The binder covers a surface of strands and loops on its target, a cupin 2 conserved barrel domain-containing protein from Erysipelotrichales. The strands contribute mostly aromatic side chains, while the loops add acidic residues, neighbouring histidines and small hydrophobic patches. All structures and binding effects described here are computed predictions, not measurements.

Target sequence: MDYINKNSITVDALCGRGLIRAVGKNSCFDSDKMTVGYALYRKEYGIMEPHAHAEETVIITKSVNGYVSWGNDAHHLQRTIALEEGMILHIPENEWHAFHYDEGGCVEIVFIYGQGDNCRPEDNER

Starting binder sequence: NRKEELHRYALQMSQWYLDRWAERGGASDEAVEFFKELLDGYVEKGWLTEEEAEEFAEEVEELQ

Computed backbone of the complex, before any changes:
Amino acid sequence: MDYINKNSITVDALCGRGLIRAVGKNSCFDSDKMTVGYALYRKEYGIMEPHAHAEETVIITKSVNGYVSWGNDAHHLQRTIALEEGMILHIPENEWHAFHYDEGGCVEIVFIYGQGDNCRPEDNER
Amino acid sequence: NRKEELHRYALQMSQWYLDRWAERGGASDEAVEFFKELLDGYVEKGWLTEEEAEEFAEEVEELQ
């Protein structure tokens, strides 16, 4: 059994979020079967792009005036809900979504993929 | 193309914030500052033009 606290993992500052890679490819613990990490949506990481990818499960671990918007089209995220700590989001493959927040806010999540390698579009822009 | 998608996304998000502040009865000084920083970020990314961002900034100032 391997263990680590997320506070011991270097935060990778990406476009729109800070990424903490715990399990999977290029992560603290190697896995071919799953990806698990934290994402930090804060003003210091800049603006989030909308994205779509493989099926994802998200657990909201912190929300200060946080929201998620989603839809079938990157430029038309028609639906929005306010986020609360403990909410679980199941995001189907290729459903477009974006996390955002009001002034002074932030969102923190745990993300889970059922595969060891899952690059998001913004990961390729670094 | 991806640039057109991001332009439309930035327009929709900018309007979403304005609509929310209007529904709340106005925008605080903090909301105006937050929004102007957001718009500056959209311009820096090339998702909005400077002219579009100035128009949105004027709209939020009218809600202040």
């Amino acid at each position: 059994m391997d263990y680590i606290n997320k506070n011991s993992i270097t935060v990778d500052a990406l476009c729109g979020r800070g990424l903490i890679r715990a399990v999977g490819k290029n992560s603290c613990f190697d896995s071919d079967k799953m990806t698990v990490g934290y994402a930090l949506y804060r003003k210091e990481y800049g603006i989030m792009e909308p994205h779509a990818h493989a099926e994802e499960t998200v657990i909201i671990t912190k929300s200060v005036n946080g929201y998620v918007s989603w839809g079938n089209d990157a430029h038309h995220l028609q639906r929005t809900i306010a986020l609360e700590e403990g909410m679980i989001l199941h995001i189907p493959e290729n459903e477009w979504h974006a996390f955002h927040y009001d002034e002074g806010g932030c969102v923190e999540i745990v993300f889970i993929y059922g595969q060891g390698d899952n690059c998001r579009p913004e990961d390729n822009e670094r | 193309n991806r640039k057109e998608e991001l332009h439309r996304y930035a327009l929709q998000m900018s309007q979403w914030y304005l609509d929310r502040w209007a529904e709340r009865g106005g925008a605080s000084d903090e909301a105006v500052e937050f929004f102007k920083e957001l718009l500056d970020g959209y311009v820096e990314k090339g998702w909005l033009t400077e002219e579009e961002a100035e128009e949105f900034a004027e709209e939020v100032e009218e809600l202040q």

The binder is a 64-residue minibinder. Its helix 1 runs from target Glu49 and Pro50, past the His75 loop, to Tyr67 and Asp102. Its helix 2 meets target Glu103, Lys43 and Ile47. Each variant is made from, and compared with, the working design, meaning the best design so far.

## Variant 1: R20Y/G41M

With R20Y in helix 1 and G41M in helix 2, predicted affinity decreases. Binder Arg20 packs against target Tyr67, hydrogen-bonds to it and forms a salt bridge with Asp102. Tyrosine hydrogen-bonds to both partners but carries no charge, and the salt bridge from binder Arg24 to target Asp102 also disappears. Binder Met41 reaches target Ile47, which glycine only grazed. Lost charge pairing may outweigh that packing, though either mutation could be responsible. Neither is kept.

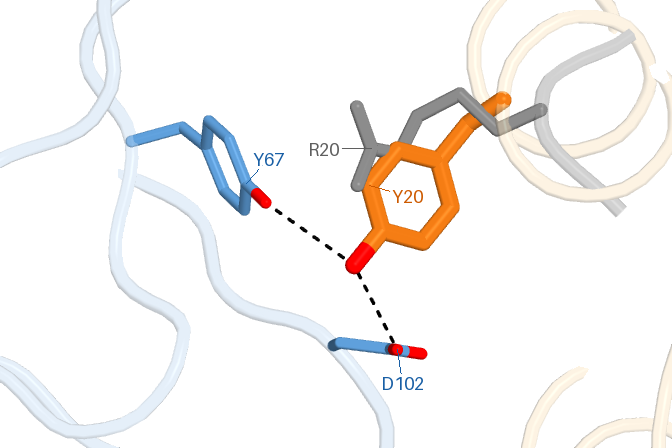
R20Y beside target Tyr67 and Asp102, with the old side chain in gray, the new one in orange and target residues in blue. In every panel, a dashed line is a polar contact in that particular model; the text follows the consensus of the predictions, so the two can differ.

## Variant 2: E30K/A31Y

The helix 2 pair E30K/A31Y ranks worse, and the starting design stays. Lysine might seem suited to target Glu103, but binder Lys30 hardly reaches it, whereas Glu30 rested against it. Binder Tyr31 extends over target Asp102 as well as Glu103, while binder Phe34 loses contact with target Tyr101. The larger residue at position 31 may be displacing its neighbour.

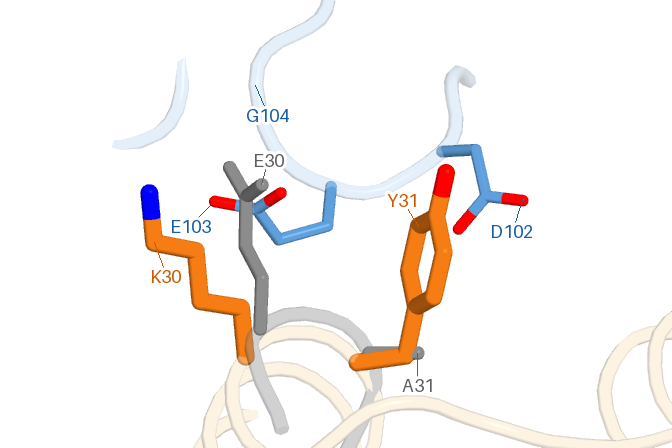
A31Y and E30K with target Asp102, Glu103 and Gly104.

## Variant 3: Y9F/W21Y

Y9F/W21Y, both in helix 1, is predicted to bind better and becomes the working design. Binder Phe9 lies against target Pro50, Leu77 and Ala98, just as tyrosine did, so the hydroxyl appears dispensable on this nonpolar patch. At binder position 21, both the old and new rings only brush target Glu103. These unchanged contacts do not explain the gain or show which mutation supplies it.

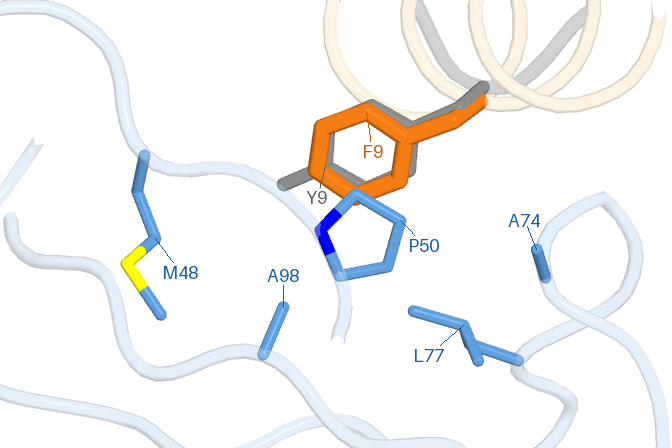
Y9F among target Met48, Pro50, Ala74, Leu77 and Ala98.

## Variant 4: F9Y/Q12E

Predicted affinity is about the same with F9Y/Q12E, and the working design is retained. The restored binder Tyr9 covers the same patch as phenylalanine. Binder Gln12, which in the working design lies against target Leu77 and hydrogen-bonds to its backbone, gives way to a glutamate that bonds to target His76. Either both mutations matter little or their effects cancel.

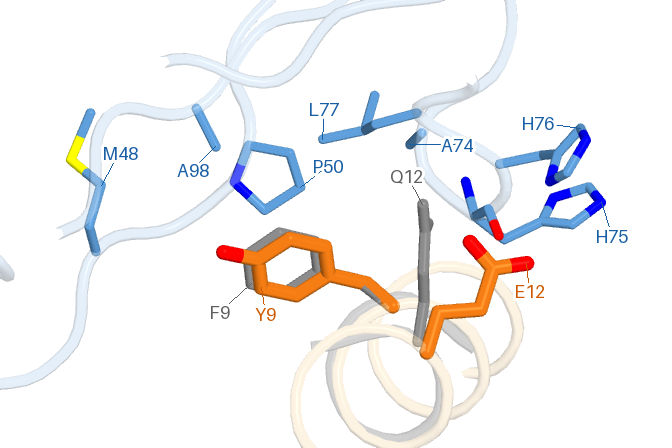
F9Y and Q12E near target Pro50, His75, His76, Leu77 and Ala98.

## Variant 5: R8N/S28R

R8N/S28R is expected to be a far weaker binder and is dropped. In the working design, binder Arg8 in helix 1 packs against and hydrogen-bonds to target His75, while binder Ser28, in the loop between the helices, scarcely meets target Glu103. The variant cannot be placed reliably on the target, so its contacts are unknown. Asparagine may be too short to cover His75, but the loop mutation could also contribute.

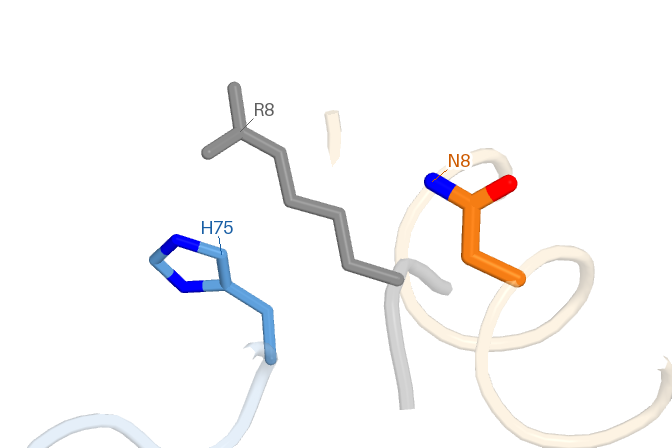
R8N beside target His75, with the variant laid onto the earlier design's pose.

## Variant 6: Y17L/K45D

Predicted affinity decreases sharply with Y17L/K45D, so neither mutation is carried forward. Binder Tyr17 in helix 1 hydrogen-bonds to the backbone of target Tyr101, and binder Lys45 in helix 2 leans on target Ile47. Leucine has no hydroxyl for that bond, and aspartate lacks lysine's long aliphatic stem. Both are plausible costs, but no dependable model of this complex emerges to test them.

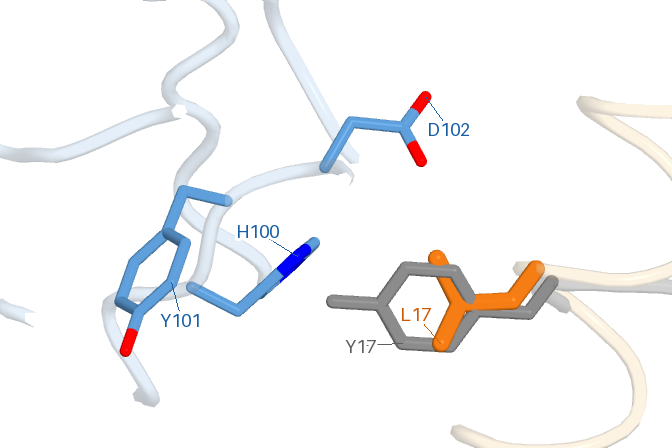
Y17L with target His100, Tyr101 and Asp102.

## Variant 7: R2W/S28K

R2W/S28K ranks far worse and is set aside. Tryptophan cannot reproduce the salt bridge between binder Arg2, at the start of helix 1, and target Glu49. The variant's position on the target is uncertain, so this explanation is tentative. As in variant 5, binder Ser28 becomes a long, basic residue, which could be a shared cause.

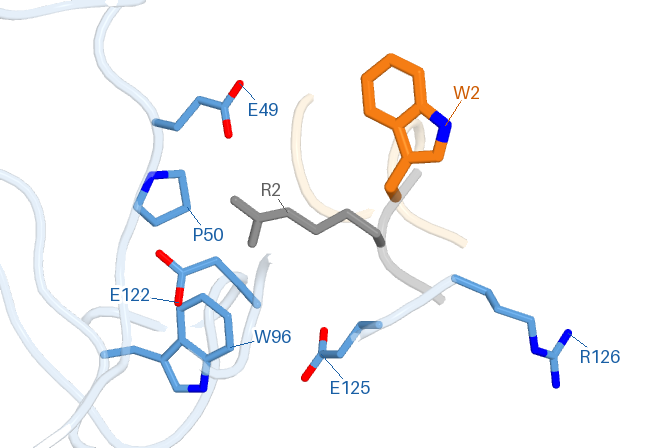
R2W near target Glu49, Pro50, Trp96 and Glu122, with the variant laid onto the earlier design's pose.

## Variant 8: R8Y/Q12N

R8Y/Q12N is expected to enhance affinity, and both mutations join the working design. Binder Tyr8 gives up arginine's hydrogen bond to target His75 but still packs there, offering a flat ring to the imidazole. The shorter binder Asn12 hydrogen-bonds to the backbone of target His75, replacing glutamine's contacts with Leu77. Engaging both the side chain and backbone of one histidine may hold this loop better, although the credit belongs to the pair.

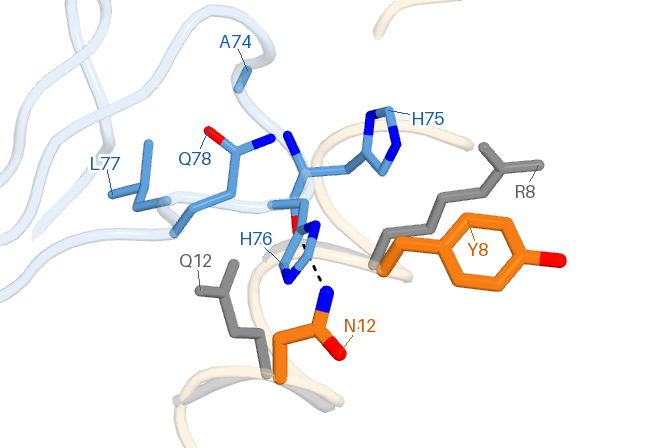
Q12N and R8Y along the target segment from Ala74 to Gln78.

## Variant 9: E5Y/F34R

E5Y/F34R is predicted to bind far worse and is not kept. Binder Tyr5 in helix 1 adds target His75 and Trp96 to the Ala74 contact made by glutamate, but binder Asn12 loses its bond to the His75 backbone. In helix 2, binder Phe34 spans target Tyr101, Asp102 and Glu103. Arginine stays against the acidic pair without forming a salt bridge, and trades packing on Tyr101 for a backbone hydrogen bond. Loss of the ring, crowding at the histidine loop or both may explain the drop.

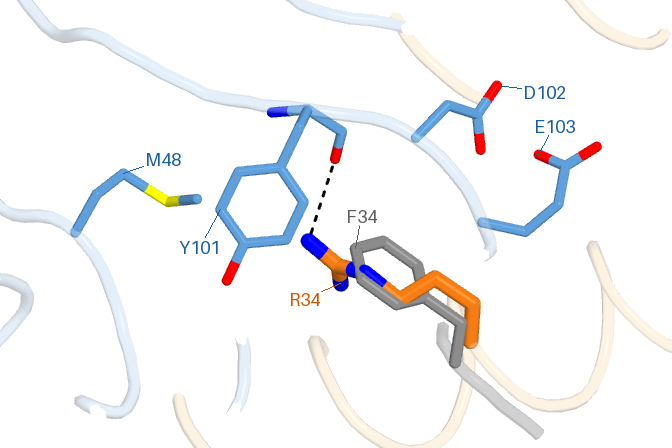
F34R with target Met48, Tyr101, Asp102 and Glu103.

## Variant 10: N12Q/G41A

N12Q/G41A is expected to reduce affinity, leaving the working design as it is. Binder Gln12 rests on target His76 and Leu77, and bonds to the backbone of Leu77 instead of His75. Binder Ala41 gains contact with target Ile47, as does binder Leu6 with target Glu49. The His75 bond may be worth more than this added packing. Replacing binder Gly41, also part of variant 1, could have its own cost.

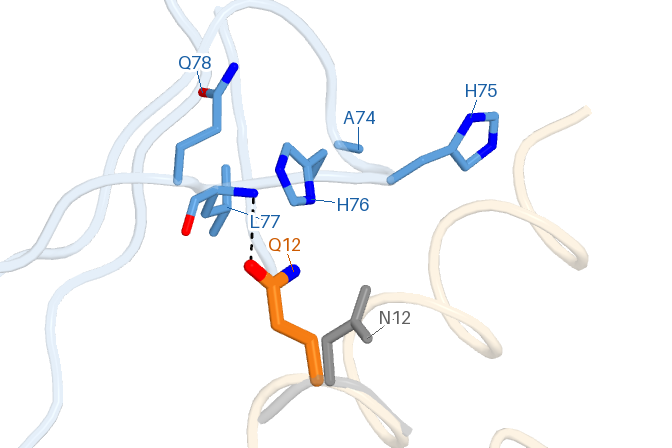
N12Q beside target Ala74, His75, His76, Leu77 and Gln78.

## Variant 11: R2E/N12Q

Combining R2E with N12Q gives a variant that ranks worse, and it is discarded. Binder Arg2 pairs with target Glu49 and lies against Trp96, whereas glutamate finds no lasting partner, plausibly because Glu49 repels it. Binder Gln12 again moves the backbone hydrogen bond from target His75 to Leu77. Each mutation removes an interaction, and their shares cannot be separated.

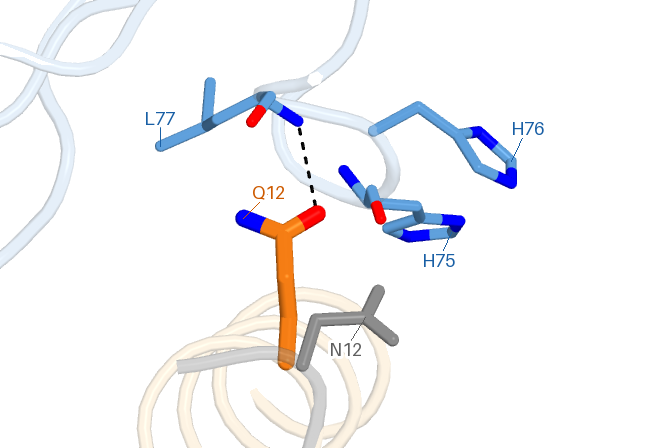
N12Q with target His75, His76 and Leu77.

## Variant 12: F9L/R24E

With F9L/R24E, predicted affinity decreases greatly, and the working design stands. Binder Phe9 covers target Pro50, Leu77 and Ala98, while binder Arg24, late in helix 1, forms salt bridges with target Asp102 and Glu103. Leucine may fill the nonpolar patch less well, and glutamate would face like charges. Both ideas rest on the old contacts, since the variant has no trustworthy bound arrangement.

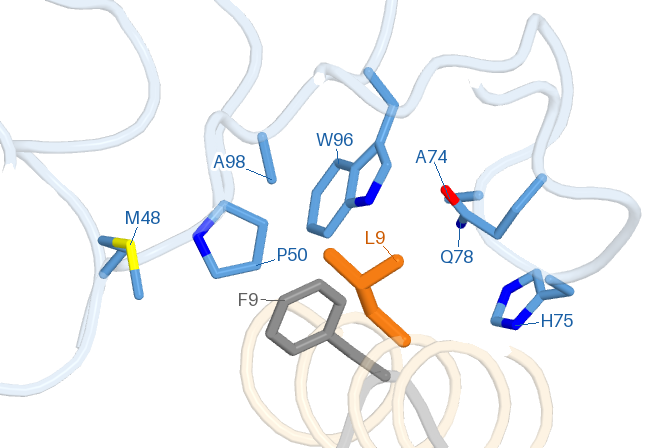
F9L near target Met48, Pro50, Ala74, Trp96 and Ala98.

## Variant 13: E5Q/R20L

E5Q/R20L is expected to be a stronger binder and becomes the working design. Binder Gln5 keeps the contact with target Ala74 while shedding a negative charge. Binder Leu20 only skims target Tyr67 and Asp102, giving up arginine's hydrogen bond and salt bridge, and binder Arg24 and Ala31 lose their interactions with target Glu103.

In return, binder Tyr21 hydrogen-bonds to target Asp102, binder Leu6 meets target Glu49, and binder Asn12 settles against target His76. These adjustments, or less repulsion between binder positions 20 and 24, may account for the gain. A salt bridge can thus be lost in a design whose predicted affinity increases.

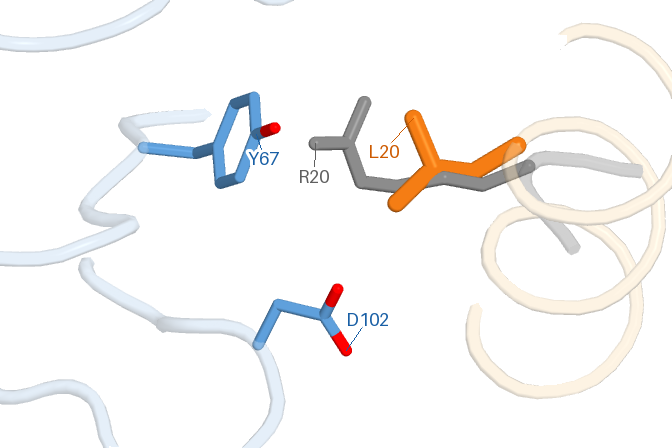
R20L beside target Tyr67 and Asp102.

## Variant 14: N12I/E30D

N12I/E30D ranks far worse and is not adopted. Binder Ile12 touches target His75, but its side chain cannot hydrogen-bond to the backbone, and the His76 contact is gone. Binder Asp30 still lies against target Glu103, now with the negative charges close together. Binder Leu6 also comes away from target Pro50. The missing bond and the charge repulsion are both likely contributors.

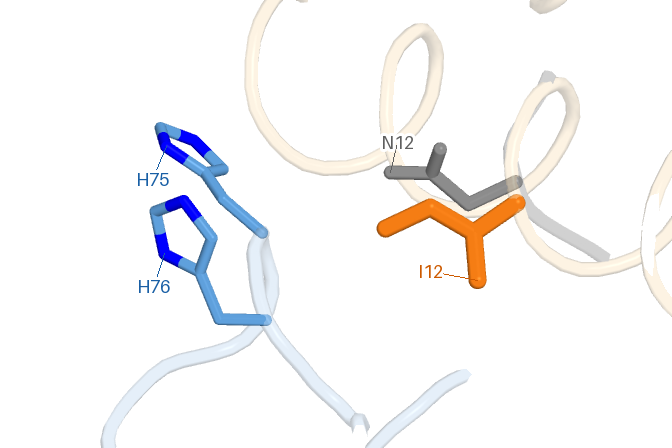
N12I with target His75 and His76.

## Variant 15: Y8M/L20R

Y8M/L20R is predicted to bind worse, so binder Tyr8 and Leu20 remain. Methionine still packs against target His75, though without a ring. Binder Arg20 recovers its interactions with target Tyr67 and Asp102, and binder Arg24 regains its salt bridge to target Glu103. However, binder Tyr21 lets go of target Asp102, and binder Asn12 of target His76. This mirrors variant 13 and suggests that Arg20 competes with Tyr21 for the aspartate, although losing the ring at position 8 may matter as much.

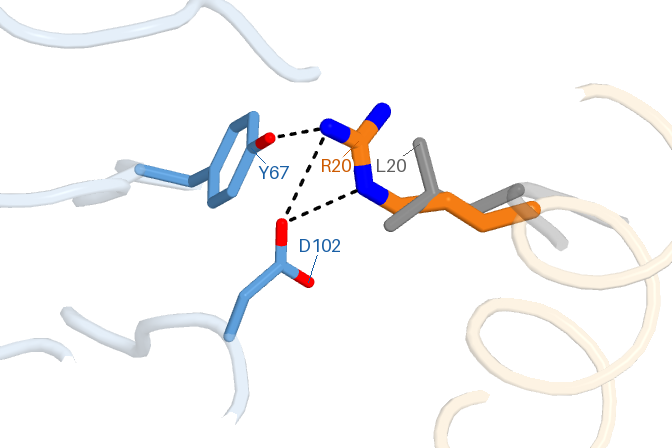
L20R beside target Tyr67 and Asp102.

## Variant 16: N12D/W47Y

N12D/W47Y is expected to reduce affinity, and neither mutation is kept. Binder Asp12 lacks the amide donor needed for the backbone of target His75 and bonds to His76 instead. In the loop after helix 2, binder Trp47 spans target Ile47 and Glu49. The smaller tyrosine gains a hydrogen bond to Glu49 but leaves Ile47, and binder Leu6 loses target Pro50. The new polar contacts apparently do not repay these losses.

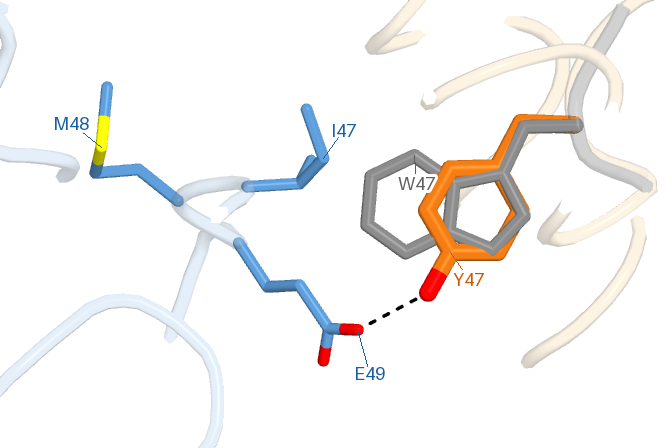
W47Y with target Ile47, Met48 and Glu49.

## The resulting design

The best design overall is variant 13, which carries E5Q/R8Y/Y9F/Q12N/R20L/W21Y. It ranks far better than the starting design, and its interface is predicted with confidence.

Final binder sequence: NRKEQLHYFALNMSQWYLDLYAERGGASDEAVEFFKELLDGYVEKGWLTEEEAEEFAEEVEELQ

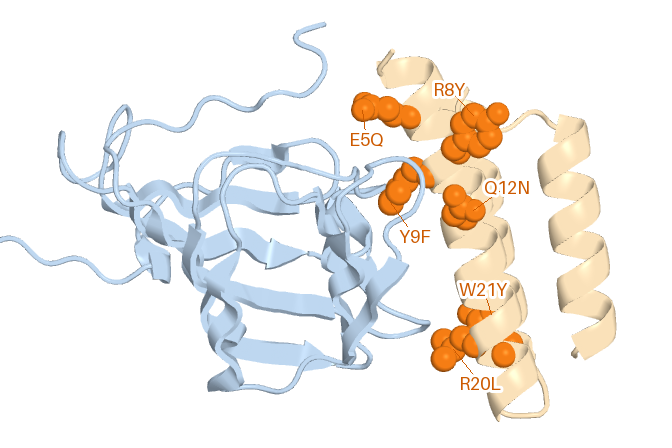
The whole final complex, with the target in pale blue, the binder in pale orange and side chains that differ from the start as orange spheres.

## What the target wants from a binder

Because the mutations come in pairs, preferences at single positions are inferences. Early in helix 1, the predictions favor arginine at binder position 2 for target Glu49, and an aromatic ring at position 9 for target Pro50, Leu77 and Ala98. At target His75 they favor binder Tyr8 against the side chain together with Asn12 bonding to the backbone.

Around target Tyr101, Asp102 and Glu103, they favor hydrogen-bonding tyrosines at binder positions 17 and 21, arginine at 24 and phenylalanine at 34, with leucine nearby at 20. Binder Trp47 provides a broad ring across target Ile47 and Glu49. Binder Met13, Trp16, Glu37 and Tyr42 also sit in the modelled interface, but no variant tests them.

The predictions argue against acidic residues at binder positions 2 and 24, aspartate at 30, basic residues at 28, and replacing Asn12 or the rings at 9, 17 and 34. Variants that enlarge binder Ala31 or Gly41 also rank worse despite their new packing, so an added contact is not enough to expect stronger binding.